The target is an FAD:protein FMN transferase from Desulfobacteraceae, or possibly one domain of it.

Target sequence: MNLASIAKGFGVDQIAQVLEKHNIKSYLVEIGGEVFAKGTKTNGKPWRVGINRPQINAAIHDVYYALGLNNKAIATSGDYRNYFIDNKKRYSHVINPKTGHPVNNGVVSVSVIADNCTFADGLATALMVMGEMDAIALVNELSHTECLIIKDNHSDFEMFYSDNFPRQ

Starting minibinder, 75 residues: MDDDDDFDRIRDYDDSVVIVIDEDDDNDDRKAKVIKFFFPVGGRLFYIQIKAALDPDENVERIALALLRFLRELR

Backbone model:
């Protein structure tokens, strides 16, 4: 098995276990934006993680939701929009012709906070296809789990939060 | 979705791993140590980052080597 065959969230959790085995008490592990963090920095401040806005313009300014994590994972899925861009020529043309319909719900990003990155990673992917109302209702019934959903309403981005998602 | 496709394409991964050890910029005094692993695969660079607040008797190179040994065992 090579690293490429491991889901990023699982890889994060496996690396965290190696650090625990070596008695490292405070750390942050990141693979491709999937993060687990434990403890604090040397100055006593929490490990901080940024959630980027989905970007399609030249003025990229976001890290746009920063939060502290301790003994928590965060995973973000935005691949549905990246699928449109995986052939950048097709993304430009799909929006114009008939195929501007594949999303149906307008959700462009889901970030999930949970106790481990494997679960957060899988859940973020699943929530991408549910739409914000159903996704928030589901997450609010889960223990130790929160989410942030970013929706494109064609003039700006809207943010939808589960009940206890950490606020800035 | 994208994780299945990306992981399939990495099967031809070269054994080369580049390790960079650095310090986190956001602290005043005792900066957190940063370990970065770079995996060149098919012209792309895959990337793992670990930040750690180490005790004074802990050696970042030892931690990086322990992680490298673990990562090689996944092959």
């Amino acid at each position: 098995m090579n690293l490429a065959s491991i889901a990023k969230g699982f890889g994060v959790d496996q690396i965290a276990q190696v650090l625990e085995k070596h008695n490292i008490k405070s750390y942050l592990v990141e693979i491709g934006g999937e993060v687990f963090a434990k403890g604090t920095k040397t100055n006593g401040k929490p490990w901080r993680v940024g959630i980027n806005r989905p970007q399609i313009n030249a003025a990229i300014h976001d890290v746009y939701y920063a939060l502290g994590l301790n003994n928590k994972a965060i995973a973000t899925s935005g691949d549905y929009r990246n699928y449109f861009i995986d052939n950048k020529k097709r993304y430009s043309h799909v929006i114009n012709p008939k195929t501007g319909h594949p999303v149906n719900n307008g959700v462009v990003s889901v970030s999930v906070i949970a106790d481990n990155c494997t679960f957060a990673d899988g859940l973020a992917t699943a929530l991408m296809v549910m739409g914000e109302m159903d996704a928030i209702a589901l997450v609010n019934e889960l223990s130790h789990t929160e989410c942030l959903i970013i929706k494109d309403n064609h003039s700006d981005f809207e943010m939808f939060y589960s009940d206890n998602f950490p606020r800035q | 979705m994208d994780d299945d496709d990306d992981f399939d394409r990495i099967r031809d991964y070269d054994d080369s791993v580049v390790i960079v050890i650095d310090e986190d910029d956001d602290n005043d005094d005792r900066k957190a140590k940063v370990i970065k692993f770079f995996f060149p695969v098919g012209g792309r660079l895959f990337y793992i980052q670990i930040k750690a607040a180490l005790d004074p008797d802990e050696n970042v190179e030892r931690i990086a080597l322990a992680l490298l040994r673990f990562l090689r065992e996944l092959r």

The binder's third strand pairs with a target strand, with binder Q49, K51 and A53 forming backbone hydrogen bonds to target E30, L28 and S26. Its second helix lies against the target helix bearing Q14, I15, V18, L19 and H22, and its tail meets the target's N-terminus.

All structures and outcomes here come from computation, not experiment. Each mutant is built on and compared with the incumbent, the best design so far. Residues belong to the binder unless marked as the target's.

## Mutant 1

How would E58S/F70I change engagement with the target?

Result: Predicted engagement weakens sharply. F70 rests against target Q14 and V18, whereas I70 reaches only V18, perhaps because isoleucine is shorter and branches near the backbone. Loop position 58 also loses a faint contact, so the cause is not isolated.

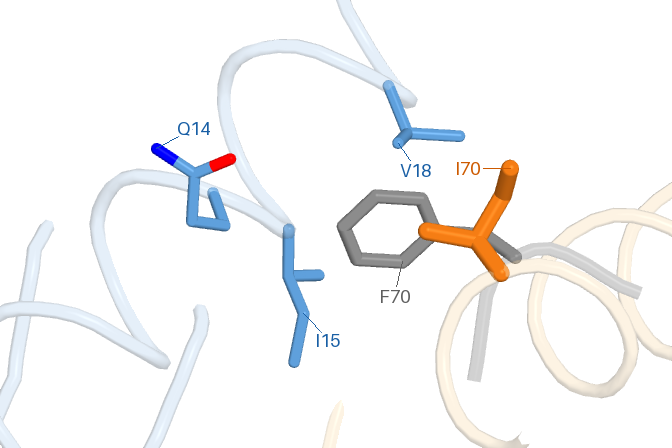
F70I beside target Q14, I15 and V18, with the old side chain gray, the new orange and target residues blue. Each close-up shows one of several predicted models, with close polar atoms joined by dashes; a bond that most other predictions lack is treated as absent in the text.

## Mutant 2

Does I50M/R75A help, hurt or make no difference?

Result: It hurts predicted binding greatly. Flexible M50 keeps target I15 and V29 but loses L19, suggesting a poorer fit between the target's helix and strand. A75 touches target M1 without the former backbone hydrogen bond.

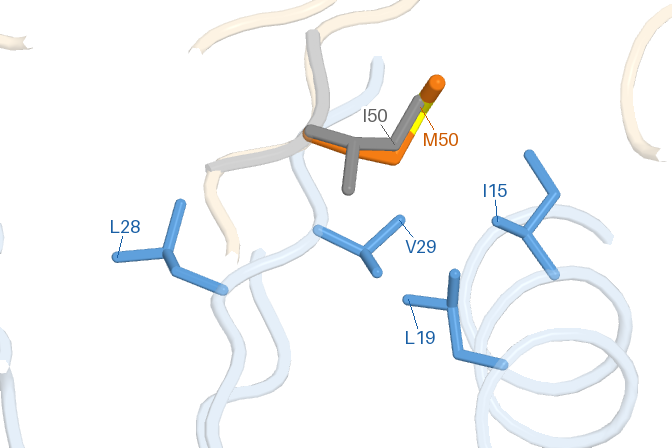
I50M among target I15, L19, L28 and V29.

## Mutant 3

Is F39W/L71N good or bad news for binding?

Result: Bad news, by prediction. Both original residues contact the target's hydrophobic L3. Bulky W39 moves to target G11 and I31, while polar N71 makes no lasting contact. The binder repositions, and Q49 loses its side-chain hydrogen bond to target E30.

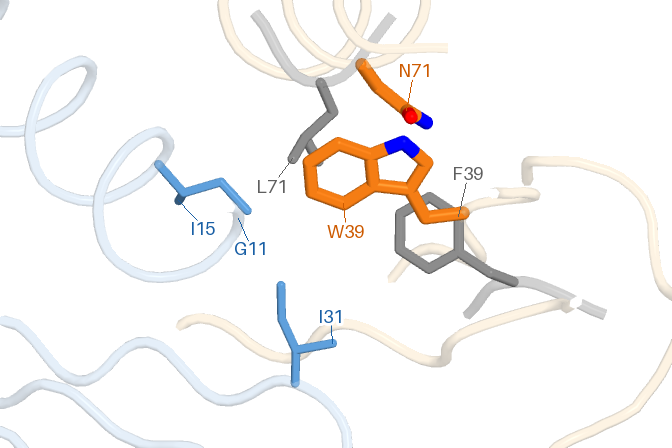
F39W/L71N near target G11, I15 and I31, with the old binder overlaid on the new pose.

## Mutant 4

Does Q49Y/I50V undermine or build on the incumbent?

Result: It keeps pace in the model, so the incumbent stays. Y49 retains the backbone pairing with target E30 but not the side-chain bond. Smaller V50 releases target I15 while holding L19 and V29.

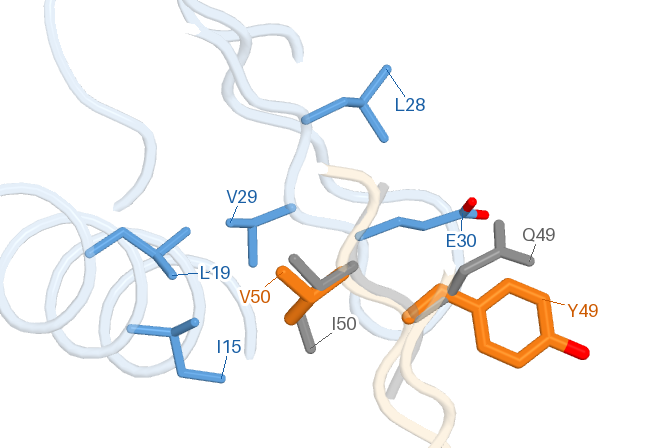
Q49Y/I50V beside target I15, L19, V29 and E30.

## Mutant 5

Put plainly, does A52D/R75V help or harm?

Result: It harms predicted binding severely, leaving no reliable placement. A52 sits close to target I24, Y27 and W47, where burying a charge is probably costly. R75V also changes the residue bonded to target M1 and may contribute.

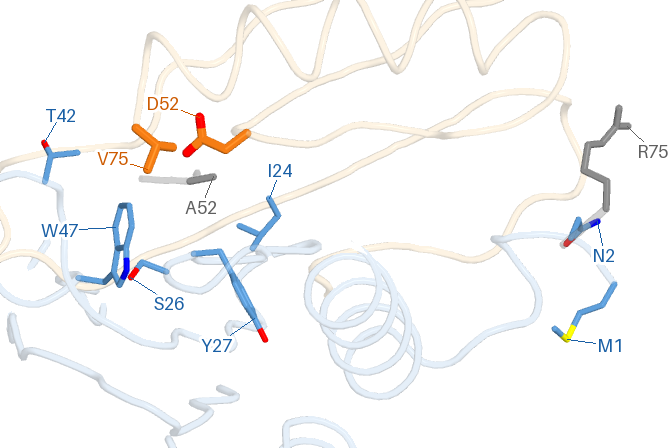
A52D/R75V overlaid on the earlier pose, near target M1, I24, Y27 and W47.

## Mutant 6

What does I10M/I50F do to engagement?

Result: Modelled engagement falls steeply, and the binder's position becomes uncertain. I10 has no lasting target contact, making position 50 the likelier cause: an aromatic ring may crowd the space among target I15, L19 and V29.

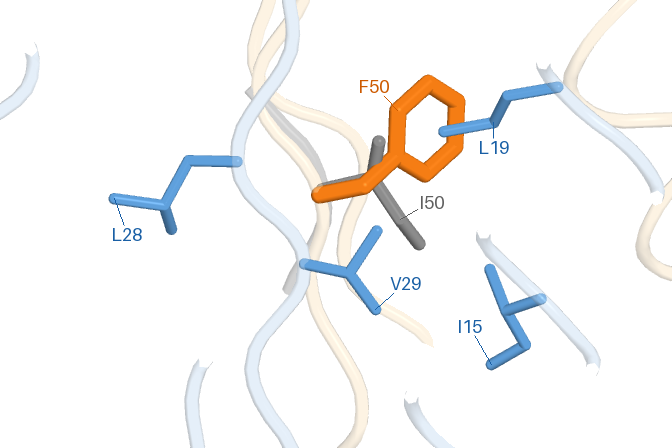
I50F among target I15, L19, L28 and V29.

## Mutant 7

How does F46I/A53I rate: helpful, hurtful or neutral?

Result: Helpful to predicted binding, and it becomes the incumbent. I46 reaches target L3, which F46 did not, and V41 joins it. I53 keeps the backbone bond to target S26 and trades alanine's contact with target K41 for contacts with S26, T42 and W47. Isoleucine suits strands and adds nonpolar surface at both sites, so either mutation could be responsible.

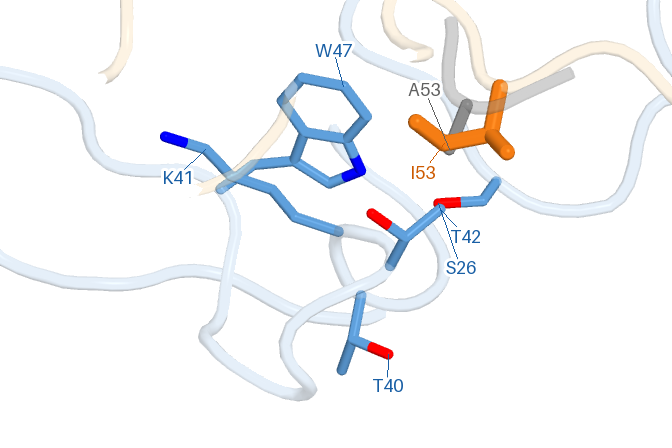
A53I beside target S26, K41, T42 and W47.

## Mutant 8

Is I50V/F70L welcome news for binding?

Result: Yes, predicted binding improves, and this mutant takes over as incumbent. V50 again holds target L19 and V29. L70 keeps target Q14 and V18 and adds I15, which L67 now also reaches, although I48 and V50 lose it. D28 gains a hydrogen bond to target N43. Leucine may fit between the helices better than phenylalanine or isoleucine, but no mutant tests it alone.

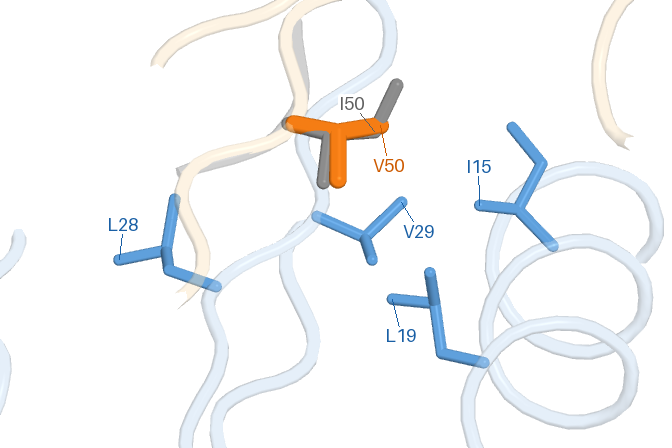
I50V among target I15, L19, L28 and V29.

## Mutant 9

Does D15V/R72L build on the incumbent or undercut it?

Result: It undercuts predicted binding. Neither original residue has a persistent target contact. The binder moves, bringing V17 against target N52, T76 and Y80, while L67 loses target L19 and L71 loses target I15. The new contacts apparently fail to compensate, and the cause of the movement is unclear.

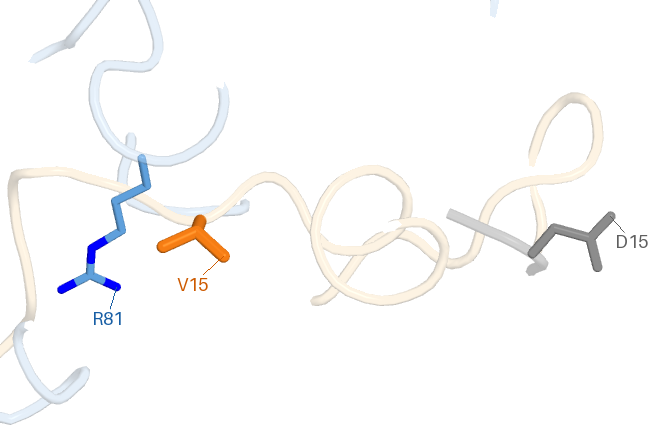
D15V near target R81, with the old binder overlaid on the new pose.

## Mutant 10

Is Q49I/R75Q a help or a harm?

Result: A large predicted harm. The binder resettles, position 49 loses its backbone pairing with target E30, and contacts with target L3, T42 and N43 drop away. Q75, like R75 in this incumbent, only grazes target M1 and N2, so the disturbed strand seems the likelier explanation.

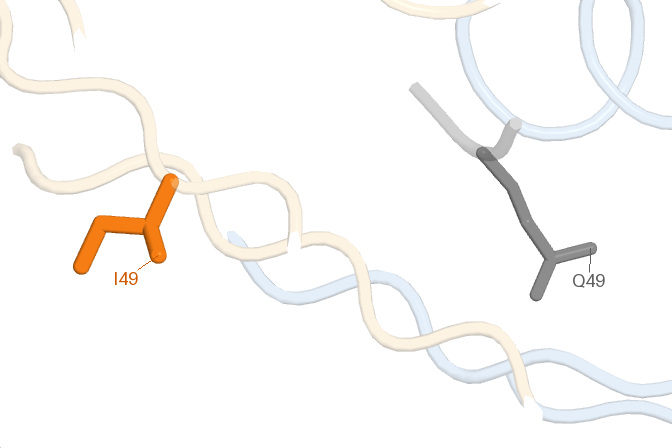
Q49I, with the old binder overlaid on the new pose and no target residue near enough to draw.

## Mutant 11

How does engagement respond to Q49I/A52F?

Result: It weakens in the model. This time I49 keeps its backbone bond, so isoleucine does not necessarily break the pairing. F52 presses against target I24 and Y27, but V50 loses target V29, and the loop's bonds to target T42 and N43 disappear. The ring may gain its contacts at its neighbours' expense.

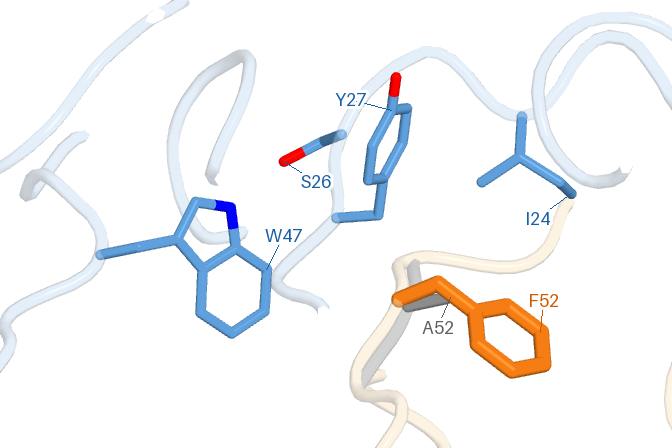
A52F beside target I24, S26, Y27 and W47.

## Mutant 12

Would you rate D28G/I63L a gain, a loss or neutral?

Result: Neutral for predicted binding, and not adopted. Glycine gives up the hydrogen bond to target N43. L63 keeps target H22 and I24 and adds L19, while L67 loses target I15. These changes may be minor or may cancel.

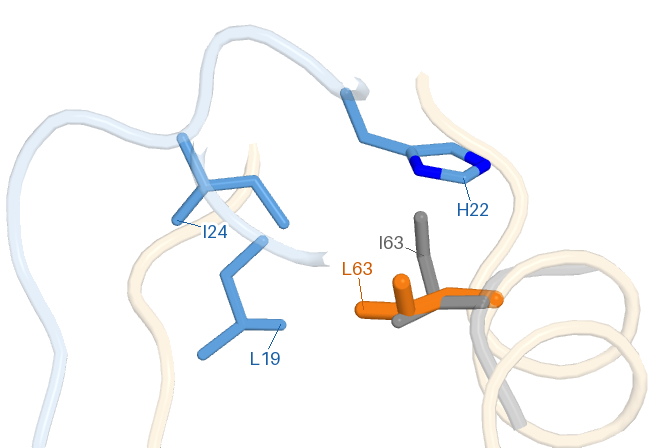
I63L against target L19, H22 and I24.

## Mutant 13

What news does L54E/R75I bring for binding?

Result: Bad news in the prediction. L54 lies against target I24, a hydrophobic partner that charged E54 only brushes. I75 makes little contact. E58 gains a hydrogen bond to target H22, but F39 loses target L3, V41 loses target A4, and the bond to target N43 goes.

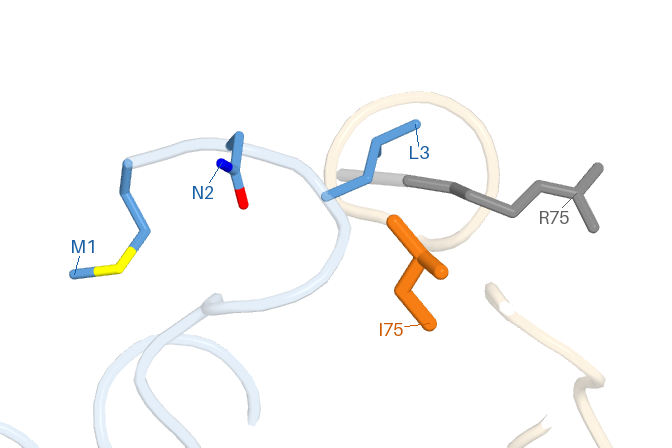
R75I near target M1, N2 and L3.

## Mutant 14

Does A52P/L67M undermine or extend what the incumbent does well?

Result: It badly undermines predicted binding, and no dependable complex emerges. Proline lacks a backbone NH and probably distorts the pairing strand. M67 also replaces a leucine seated against target I15, V18 and L19, so either mutation could be at fault.

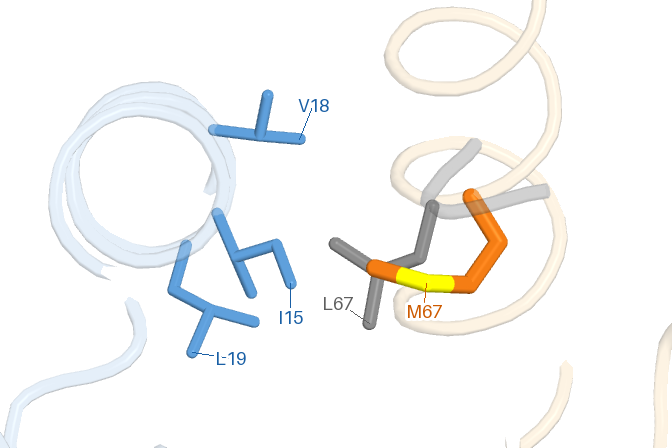
L67M beside target I15, V18 and L19.

## Mutant 15

Simply put, does D28G/D29K help or harm?

Result: Neither, by prediction, and the incumbent stands. The bond to target N43 is lost again, and K29 skims target T42 just as D29 does. Charge seems to matter little at this loop's edge.

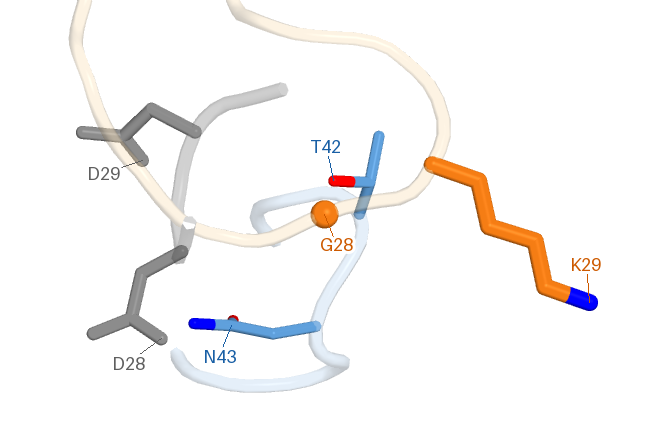
D28G/D29K near target T42 and N43, with the old binder overlaid on the new pose.

## Mutant 16

How would D28G/D29R alter engagement?

Result: Predicted engagement is about the same, so nothing carries forward. G28 only grazes target T42, and R29 finds no lasting partner. The bond to target N43 again looks dispensable.

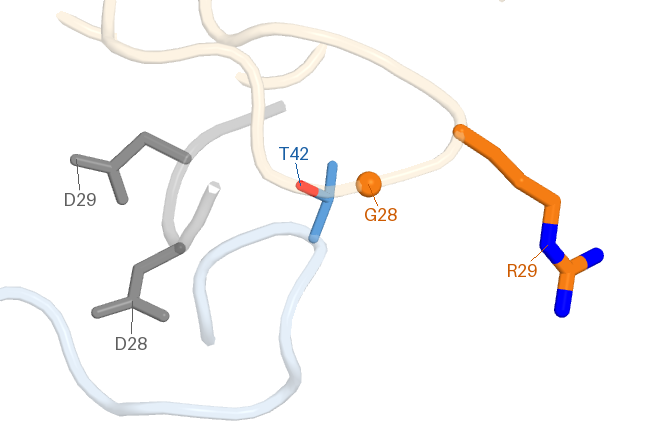
D28G/D29R near target T42, with the old binder overlaid on the new pose.

## Mutant 17

Is R44E/L74I helpful, hurtful or neutral?

Result: Neutral in the model, and not kept. Position 44 brushes target A4 with either charge. I74 loses leucine's backbone bond to target N2 and its close contact with target L3, and the loop's bonds to target T42 and N43 vanish. The contacts do not explain why this costs so little.

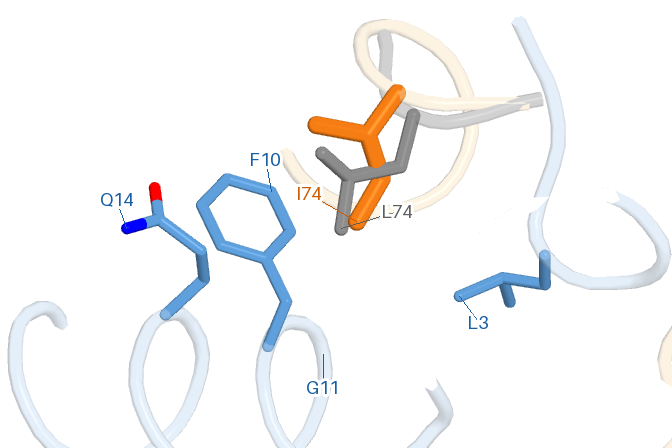
L74I near target L3, F10, G11 and Q14.

## Mutant 18

Is A52M/I53V bad news or good news?

Result: Neither, as predicted binding scarcely changes and the incumbent remains. M52 reaches target I24 and Y27, perhaps fitting more easily than rigid phenylalanine. V53 keeps target S26 and W47 and swaps T42 for K41, while L54 loses target I24.

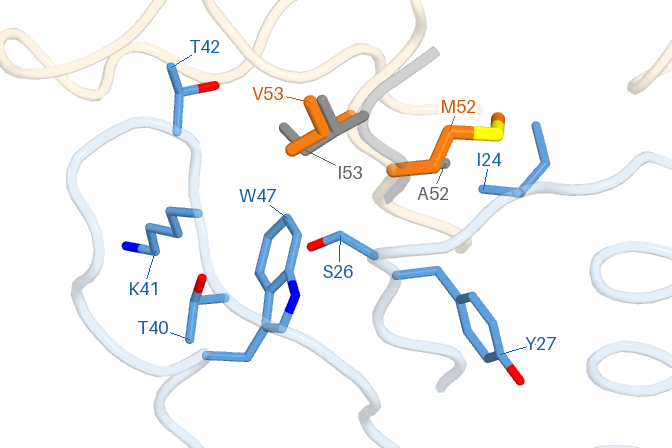
A52M/I53V beside target I24, S26, Y27, K41 and W47.

## What this target wants

The best design is mutant 8, carrying F46I/I50V/A53I/F70L, with predicted binding far better than the start and a confidently modelled interface.

Final sequence: MDDDDDFDRIRDYDDSVVIVIDEDDDNDDRKAKVIKFFFPVGGRLIYIQVKAILDPDENVERIALALLRLLRELR

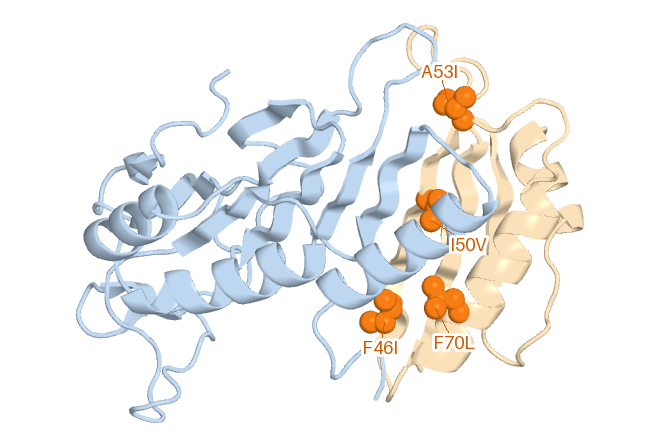
The final complex, with the target pale blue, the binder pale orange and side chains that differ from the start as orange spheres.

The predictions favor an intact strand pairing from positions 49, 51 and 53 to target E30, L28 and S26. Along it, they favor valine or isoleucine at 50, facing target L19 and V29, and at 53, facing target W47. Glutamine or tyrosine serves at 49, and alanine or methionine at 52.

They also favor hydrophobic cover around that strand: leucines at 67, 70 and 71 against the target helix around I15, isoleucine or leucine at 63 and leucine at 54 against target I24, and F39 and V41 against target L3. Positions 28, 29 and 44 appear tolerant.

Mutations came in pairs, so individual warnings are tentative. The predictions disfavor methionine or phenylalanine at 50; aspartate, proline or phenylalanine at 52; isoleucine at 49 or 70; and polar replacements at 54 or 71. Every mutant replacing R75 also fares worse, although its contacts in the final design are too faint to say why.